Student: How does a binder grip a site that mixes arginines, lysine and acidic residues with greasy phenylalanines, mostly on loops? The target is tRNA pseudouridine synthase A from Saprospirales, and the binder is a nanobody, each numbered sequentially along its chain.

Target: MKVTRYAVELAYRGTAYAGWQRQPNAVSVEETIDTALITILGSPVKLVGCGRTDAGVHASQYVAHFDYAGDLPKRLLARLNRYLPDDIALSGIFGVPPEMHARFSATGRSYTYRISLVKDPFRTDTVAWLPALKHLDREAMRAAAAVVLEYDEFAPFCKTNSDAFTMKCNVTESRWQFDGTEMVYHISANRFLRGMVRLIVGMCLQVGAGKLELSAVRTALDRQQRLPKPLSAPAAGLFLSQVRYADRGSWIDIL

Starting nanobody: EVQLVESGGGLVQAGDSLRLSCTASGRTSDIYLVAWFRQAPGKEREFVSVIELADDAADYADSVRGRFSISADSAKNTVYLQMNSLKPEDTAVYYCAVNLDQGRPSIYKEDGYDHWGQGTQVTVSS

Co-folded model of the target and the binder:
Amino acid sequence: MKVTRYAVELAYRGTAYAGWQRQPNAVSVEETIDTALITILGSPVKLVGCGRTDAGVHASQYVAHFDYAGDLPKRLLARLNRYLPDDIALSGIFGVPPEMHARFSATGRSYTYRISLVKDPFRTDTVAWLPALKHLDREAMRAAAAVVLEYDEFAPFCKTNSDAFTMKCNVTESRWQFDGTEMVYHISANRFLRGMVRLIVGMCLQVGAGKLELSAVRTALDRQQRLPKPLSAPAAGLFLSQVRYADRGSWIDIL
Amino acid sequence: EVQLVESGGGLVQAGDSLRLSCTASGRTSDIYLVAWFRQAPGKEREFVSVIELADDAADYADSVRGRFSISADSAKNTVYLQMNSLKPEDTAVYYCAVNLDQGRPSIYKEDGYDHWGQGTQVTVSS
Repeated sequence: MKVTRYAVELAYRGTAYAGWQRQPNAVSVEETIDTALITILGSPVKLVGCGRTDAGVHASQYVAHFDYAGDLPKRLLARLNRYLPDDIALSGIFGVPPEMHARFSATGRSYTYRISLVKDPFRTDTVAWLPALKHLDREAMRAAAAVVLEYDEFAPFCKTNSDAFTMKCNVTESRWQFDGTEMVYHISANRFLRGMVRLIVGMCLQVGAGKLELSAVRTALDRQQRLPKPLSAPAAGLFLSQVRYADRGSWIDIL
Repeated sequence: EVQLVESGGGLVQAGDSLRLSCTASGRTSDIYLVAWFRQAPGKEREFVSVIELADDAADYADSVRGRFSISADSAKNTVYLQMNSLKPEDTAVYYCAVNLDQGRPSIYKEDGYDHWGQGTQVTVSS
């Protein structure tokens, strides 16, 4: 039987999961989808995701690939969605070239970070409500987001112990959108460092609260040093919102 | 600009282990991926393994999966290929290659990579 590579597009609410990636002794999104695929296809399938997401982080658009020998069932997408928990939904399955890799073929990613200034019982786990942060200066937050666009190395916004060869990221969008009691941060780049978006949002919140001077942010970025008191914004507000591929238009929708 | 030096090759017996090193110099801050390829006599270069330097994400050719392990040490500007349970069919010249540009259509082929080392010979006798 001929082995074909398939891409899967999906969304998930990450609240109940220890992130995307399979882990021992914890429920992950990857394992949950793998189990559904193995159950419905009747054979082993290895799903490869476009990247890790932290525990509790959401994705409004996520991409993975898998290889499978033979023809897919005609109703696979519908059957997967009926099997999967309510917090995971697949939106499409596509035939792709065998060279397509969900992670390494991606040309860029975008995130949104969502904050509500008002407690919302209908969005208890898909927005950050931060009552301890009062009287946020929105213009200061806009200025903090704009500073990110001035740099191409981001060591201050990386969780790792600097084992990476490079802290280089090409950030093409970094901005706040304010609409009444809603605040949404938008960021796009070719790639991100571990924990980067939540640390950038944390920096913007500290600047907006008057607890961090923008000059200190510039100094940390100029010197590639940690901020004095780094803050990682809560996972509940973070969404992976887009993963980009140069040849996406050539993917063949099979269901 | 980017220069790559492989080392650690040699002659070993089937079942043995060997660790290859790829040390990068020059403008290493631009490196996105580091890969290992190999070429047996009379054959084309084939993909072995790849690692993303910013996040330790890796992939392997099916023929080496579970036996080979790729890792990086940023303090030494070095990527390692740990090769366990070696077989005579692993005999090849092993090349280190780097990709400086994200989102190439193929990470599994030579044209996905910008700079190459000179290679190190690995010979596995039965």

Tutor: It has to pair charges while covering the nonpolar patches between them. At the start, the binder's D30 forms a salt bridge with target K168, and its E52 and D55 engage target arginines. Its L33 and V50 rest against target F104, and its L53 against target F165. All structures here, and all verdicts on whether binding rises, falls or holds, come from computation rather than measurement.

Student: Each step is compared with the best design so far, the incumbent. What does A54I do in CDR2?

Tutor: It is predicted to be harmless, with no clear gain. Alanine only grazes the target, whereas isoleucine reaches its T166, R191 and L193. There is evidently room for a branched side chain, but the starting design remains the incumbent.

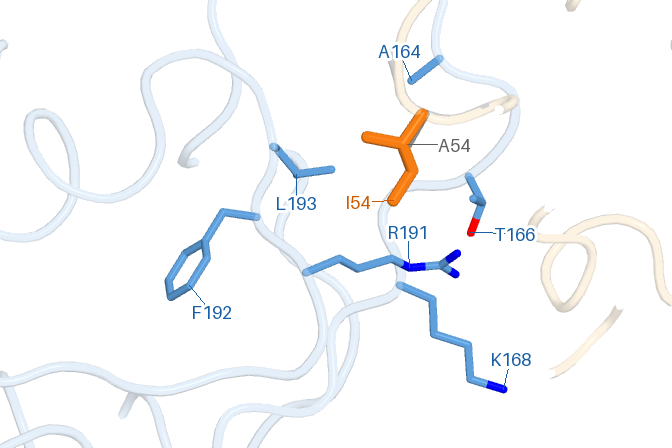
A54I near target T166, R191 and L193, with the old side chain gray, the new one orange and target residues blue. Throughout, dashed lines are the polar contacts of just the one model drawn; only those that persist from model to model count as bonds in the text.

Student: What about L33V/A54I/D56R, spanning CDR1 and CDR2?

Tutor: The predicted effect is positive, and all three changes carry forward. V33 keeps the contact with target F104, and I54 lies against target R191 and L193. D56 hardly reached the target, but R56 forms a salt bridge with target D163, hydrogen-bonds to its backbone and touches target F165. That charge pairing is a plausible contributor, though this step cannot apportion credit.

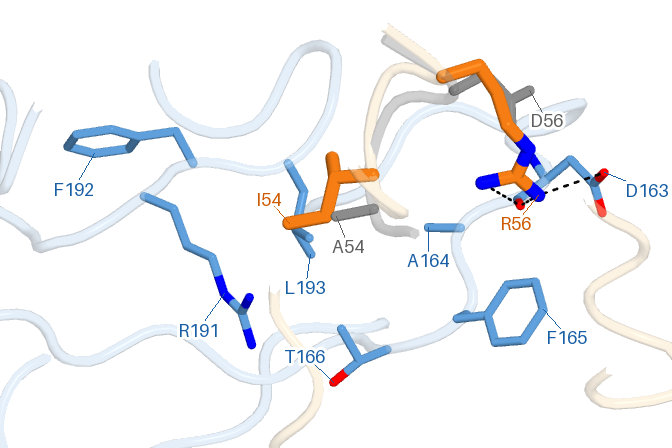
A54I and D56R, with target D163, F165, R191 and L193.

Student: And Y108R in CDR3?

Tutor: That is predicted to diminish binding, so tyrosine stays. Its ring lies against target E99, and it hydrogen-bonds to target R5. Arginine might seem a natural partner for the glutamate, yet it finds no lasting contact, perhaps because R5 repels it.

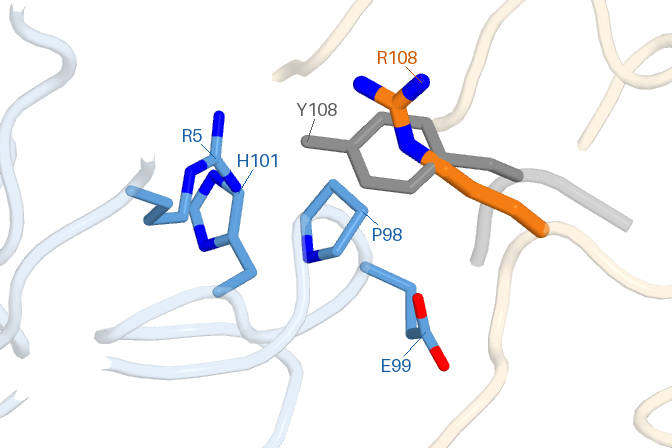
Y108R beside target R5, P98, E99 and H101.

Student: How does L53I fare in CDR2?

Tutor: It is predicted to be harmful and is dropped. Both isomers touch target F165, but the backbone-to-backbone hydrogen bond with that residue disappears. Isoleucine branches right next to the main chain, which may hinder the close approach this bond needs.

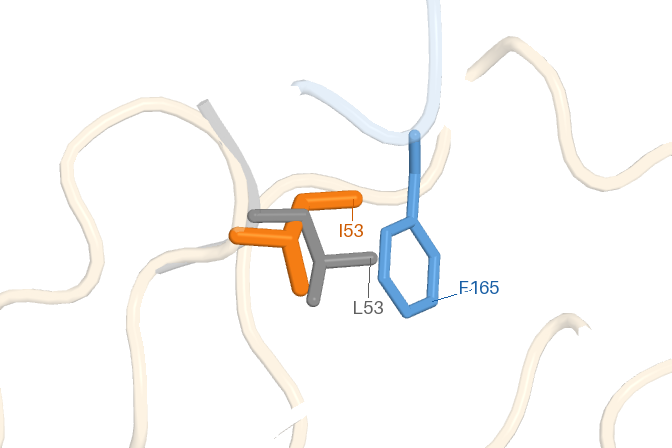
L53I next to target F165.

Student: What comes of I54S/D59S/R104Y, across CDR2 and CDR3?

Tutor: The predicted effect is negative, and the incumbent stands. S54 trades nonpolar contact with target R191 and L193 for a hydrogen bond to R191. Position 59 stays marginal, and the binder's new Y104 meets target T107, while its Q102 loses a hydrogen bond to the backbone of target N190. Poorer packing may matter, but no single change can be blamed.

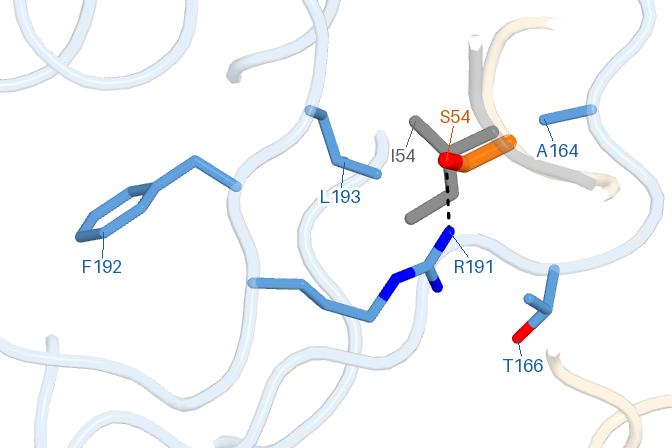
I54S among target A164, T166, R191, F192 and L193.

Student: What about V34I in CDR1?

Tutor: It is predicted to be tolerated, without improving on the incumbent. Neither side chain makes steady contact with the target, so the extra carbon has little to offer. Valine is retained.

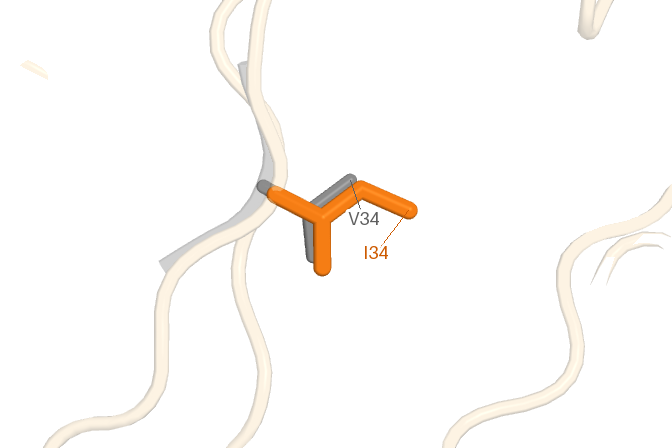
V34I, with no target residue close enough to be drawn.

Student: And L53A in CDR2?

Tutor: This is predicted to boost binding and gives a new incumbent. Alanine keeps both the contact with target F165 and the backbone hydrogen bond. Meanwhile the binder's S29 gains contacts with target K168 and R191, and its Y32 bonds to the backbone of target F104. I infer that a smaller side chain lets neighbouring CDR1 settle more snugly.

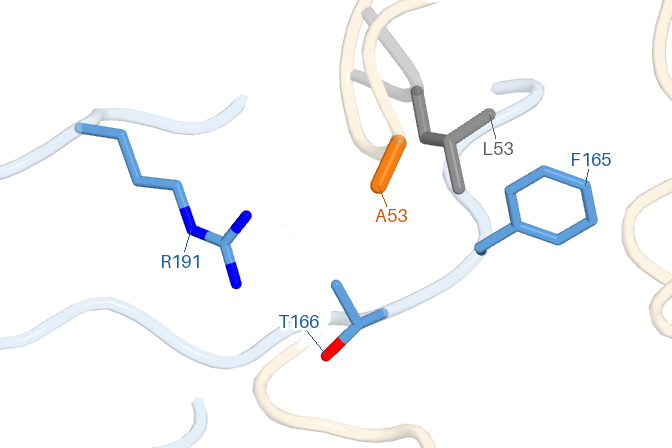
L53A with target F165, T166 and R191.

Student: What does A53R do at that same position?

Tutor: It is predicted to be severely damaging, so alanine stays. Arginine still touches target F165, but the bond between the two backbones is gone, and the binder's S29 and I31 lose their backbone hydrogen bonds to target R191. A long cationic side chain near that arginine probably disturbs the seating of CDR1.

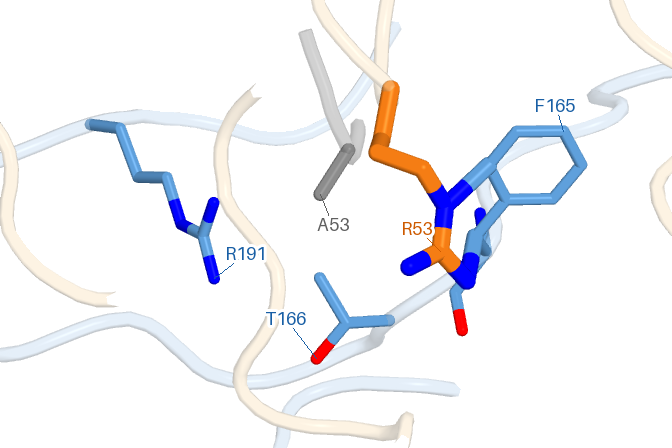
A53R with target F165, T166 and R191.

Student: How about D30Q/Y32W/A53Y, in CDR1 and CDR2?

Tutor: Together they are predicted to diminish binding, and none is kept. Q30 touches target K168 but cannot form the salt bridge. W32 leans on target F104 instead of bonding to its backbone, and Y53 preserves the contacts with target F165. The lost charge pair and the added bulk at 53 are both suspects.

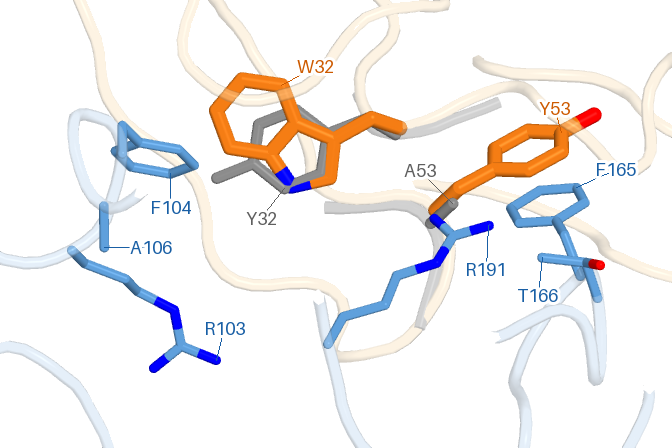
A53Y and Y32W near target F104, F165, T166 and R191.

Student: What happens with Y32P in CDR1?

Tutor: The predicted effect is strongly negative, and the change is discarded. The hydrogen bond to target F104 vanishes, and proline only brushes target R191. The binder's S29 and I31 also lose their backbone bonds to R191, suggesting that proline's rigid ring reshapes the loop.

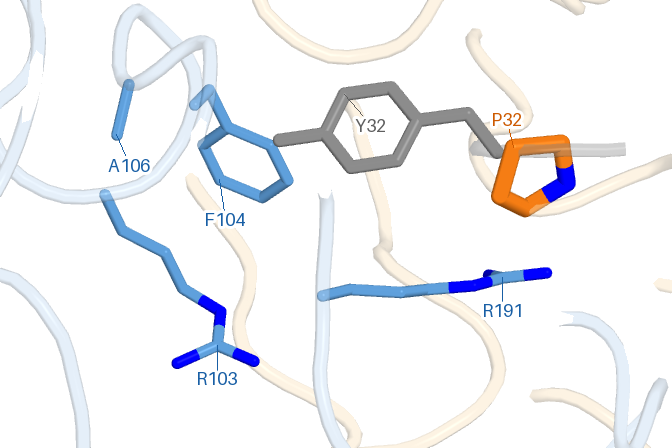
Y32P near target R103, F104, A106 and R191.

Student: And A58I in CDR2?

Tutor: It is predicted to be harmless but brings no advantage, so it is not adopted. Either residue merely skims target F104. The binder's A57 picks up contact with that ring, apparently to little effect.

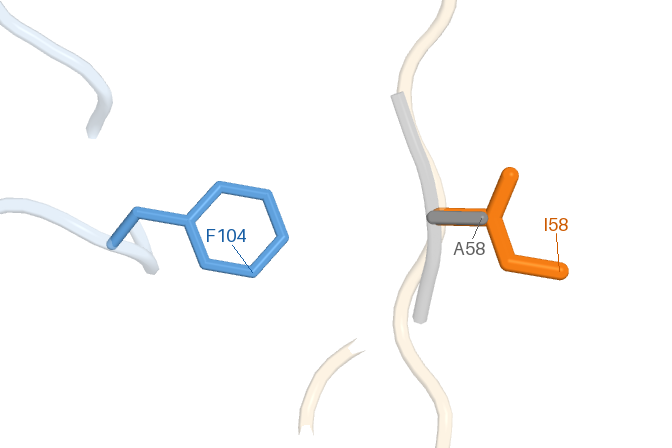
A58I beside target F104.

Student: What about Y32W/R56H/K109F, one change in each CDR?

Tutor: The combination is predicted to be tolerated, leaving the incumbent in place. W32 lies against target F104 and R191. H56 gives up the salt bridge to target D163 but bonds to its backbone, and the binder's S74 also bonds to D163. F109 loses lysine's salt bridge with target E99. Gains may offset losses, so we cannot call each change neutral alone.

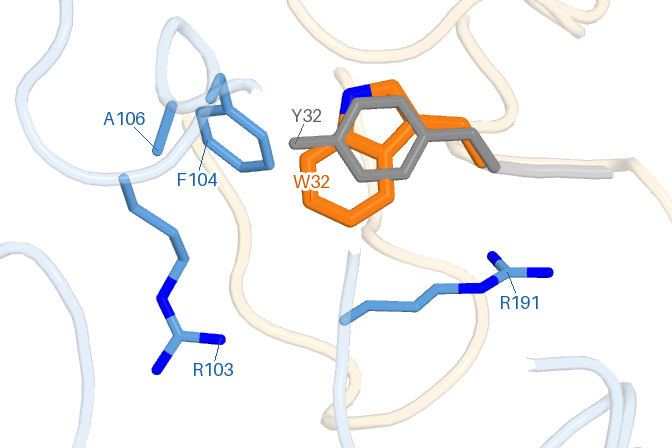
Y32W with target R103, F104, A106 and R191.

Student: How does D55M fare in CDR2?

Tutor: The predicted effect is neutral, and aspartate stays. Its salt bridges with target R52 and R103 give way to methionine resting against target R194. Exposed salt bridges compete with water, so nonpolar contact along an arginine may be worth about as much.

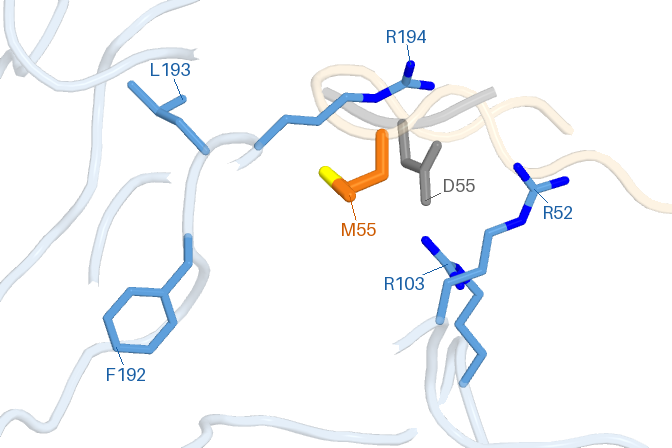
D55M among target R52, R103, L193 and R194.

Student: What does P105L do in CDR3?

Tutor: It is predicted to be advantageous and joins the incumbent. Proline has no steady partner, whereas leucine reaches target F104, plausibly covering more of that ring. Elsewhere, the binder's D59 bonds to target H101 and its S74 to target D163, while its Y32 exchanges the bond to F104 for contact with target R191. Those shifts may contribute too.

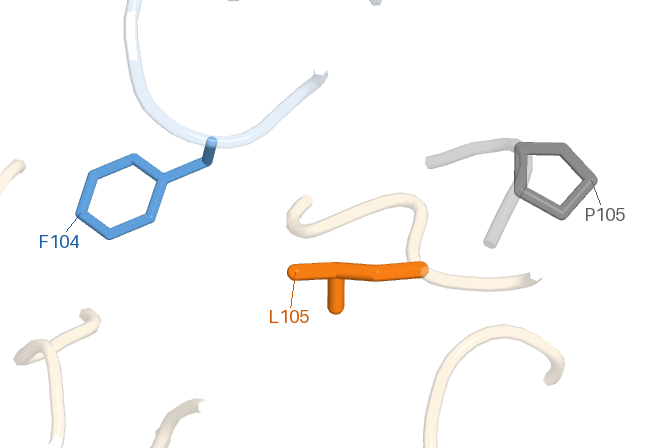
P105L beside target F104, with the old binder laid onto the new pose.

Student: And A57L in CDR2?

Tutor: That is predicted to be harmful, so alanine remains. Leucine keeps the contact with target R103 and adds one with target R52. The contacts do not explain the decline, though a greasy group might crowd these charged residues.

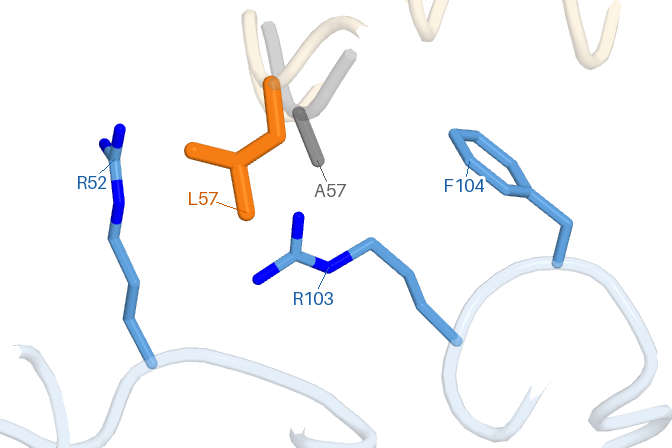
A57L near target R52, R103 and F104.

Student: What comes of Y32E in CDR1?

Tutor: It is predicted to diminish binding sharply and is set aside. Tyrosine now hydrogen-bonds to target N190 and lies along target R191. Glutamate gains a salt bridge with R191 but loses the N190 bond, and the binder's D55 loses its salt bridge with target R52. With proline also faring badly and tryptophan tolerated in one combination, a broad aromatic ring seems more valuable here than complementary charge.

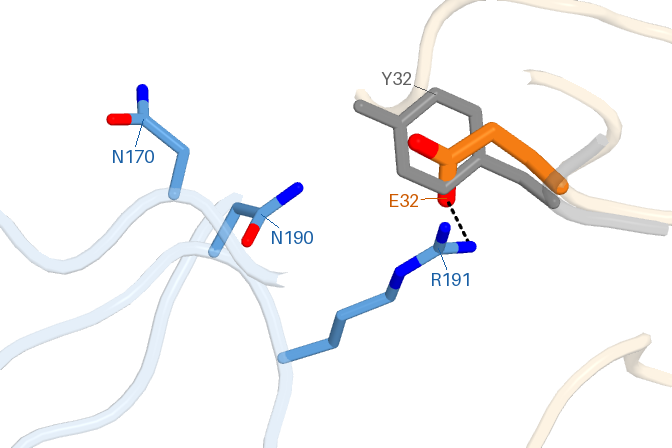
Y32E with target N170, N190 and R191.

Student: How about V33L/Q102G/D111S, in CDR1 and CDR3?

Tutor: The set is predicted to be damaging, and the incumbent holds. L33 still touches target F104, and position 111 has no steady contact either way. Glycine removes Q102's hydrogen bonds to target A106 and N190 and its contact with target T107, although the binder's G103 gains a backbone bond to A106. Losing glutamine is the likeliest cause, but it is not tested alone.

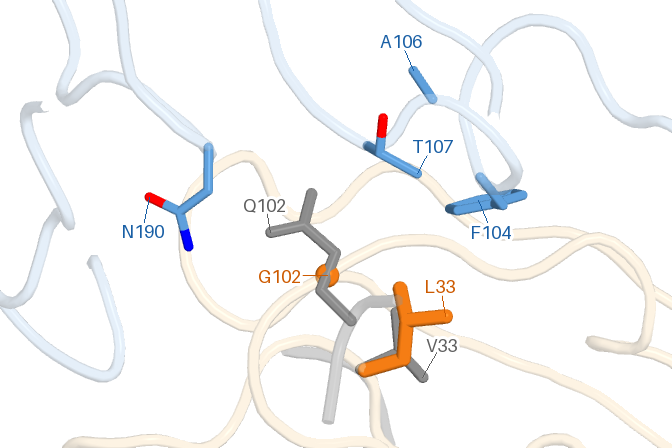
Q102G and V33L with target F104, A106, T107 and N190.

Student: Which design is best overall?

Tutor: The one carrying L33V/L53A/A54I/D56R/P105L. It is predicted to bind far better than the starting design, and its modelled interface is confident.

Its sequence is: EVQLVESGGGLVQAGDSLRLSCTASGRTSDIYVVAWFRQAPGKEREFVSVIEAIDRAADYADSVRGRFSISADSAKNTVYLQMNSLKPEDTAVYYCAVNLDQGRLSIYKEDGYDHWGQGTQVTVSS

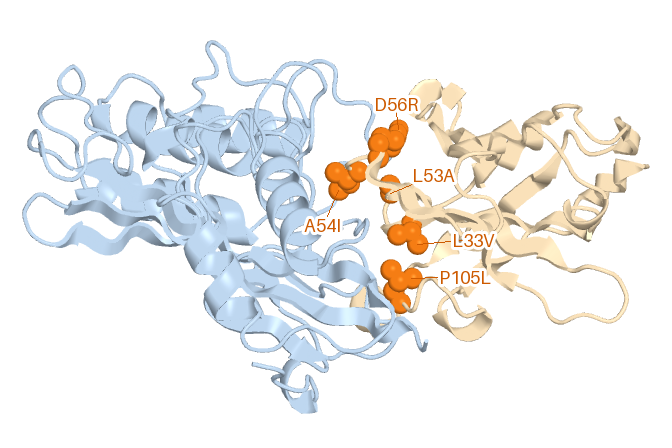
The final complex, with the target pale blue, the binder pale orange and side chains that differ from the start as orange spheres.

Student: So what does this target want from a binder?

Tutor: The predictions favor nonpolar cover for its two phenylalanines. Target F104 is met by the binder's V33, V50, L105 and I107. Target F165 is met by framework A72, S74 and V79, and by a small residue at 53 whose backbone bonds to it.

Around these patches, they favor an aromatic residue at binder position 32 against target R191, with S29 and I31 placed for backbone hydrogen bonds, and tyrosine at 108 by target R5 and E99. With less certainty, because the evidence comes from combined changes, they favor a nonpolar residue at 54, glutamine at 102 for target N190, an acid at 30 for target K168, and a hydrogen-bond donor such as arginine at 56 for target D163. Position 55 accepts aspartate or methionine.

They disfavor bulk at 53, leucine at 57, proline or glutamate at 32, and arginine at 108. An opposite charge nearby is no reason by itself to give up a well-placed aromatic ring.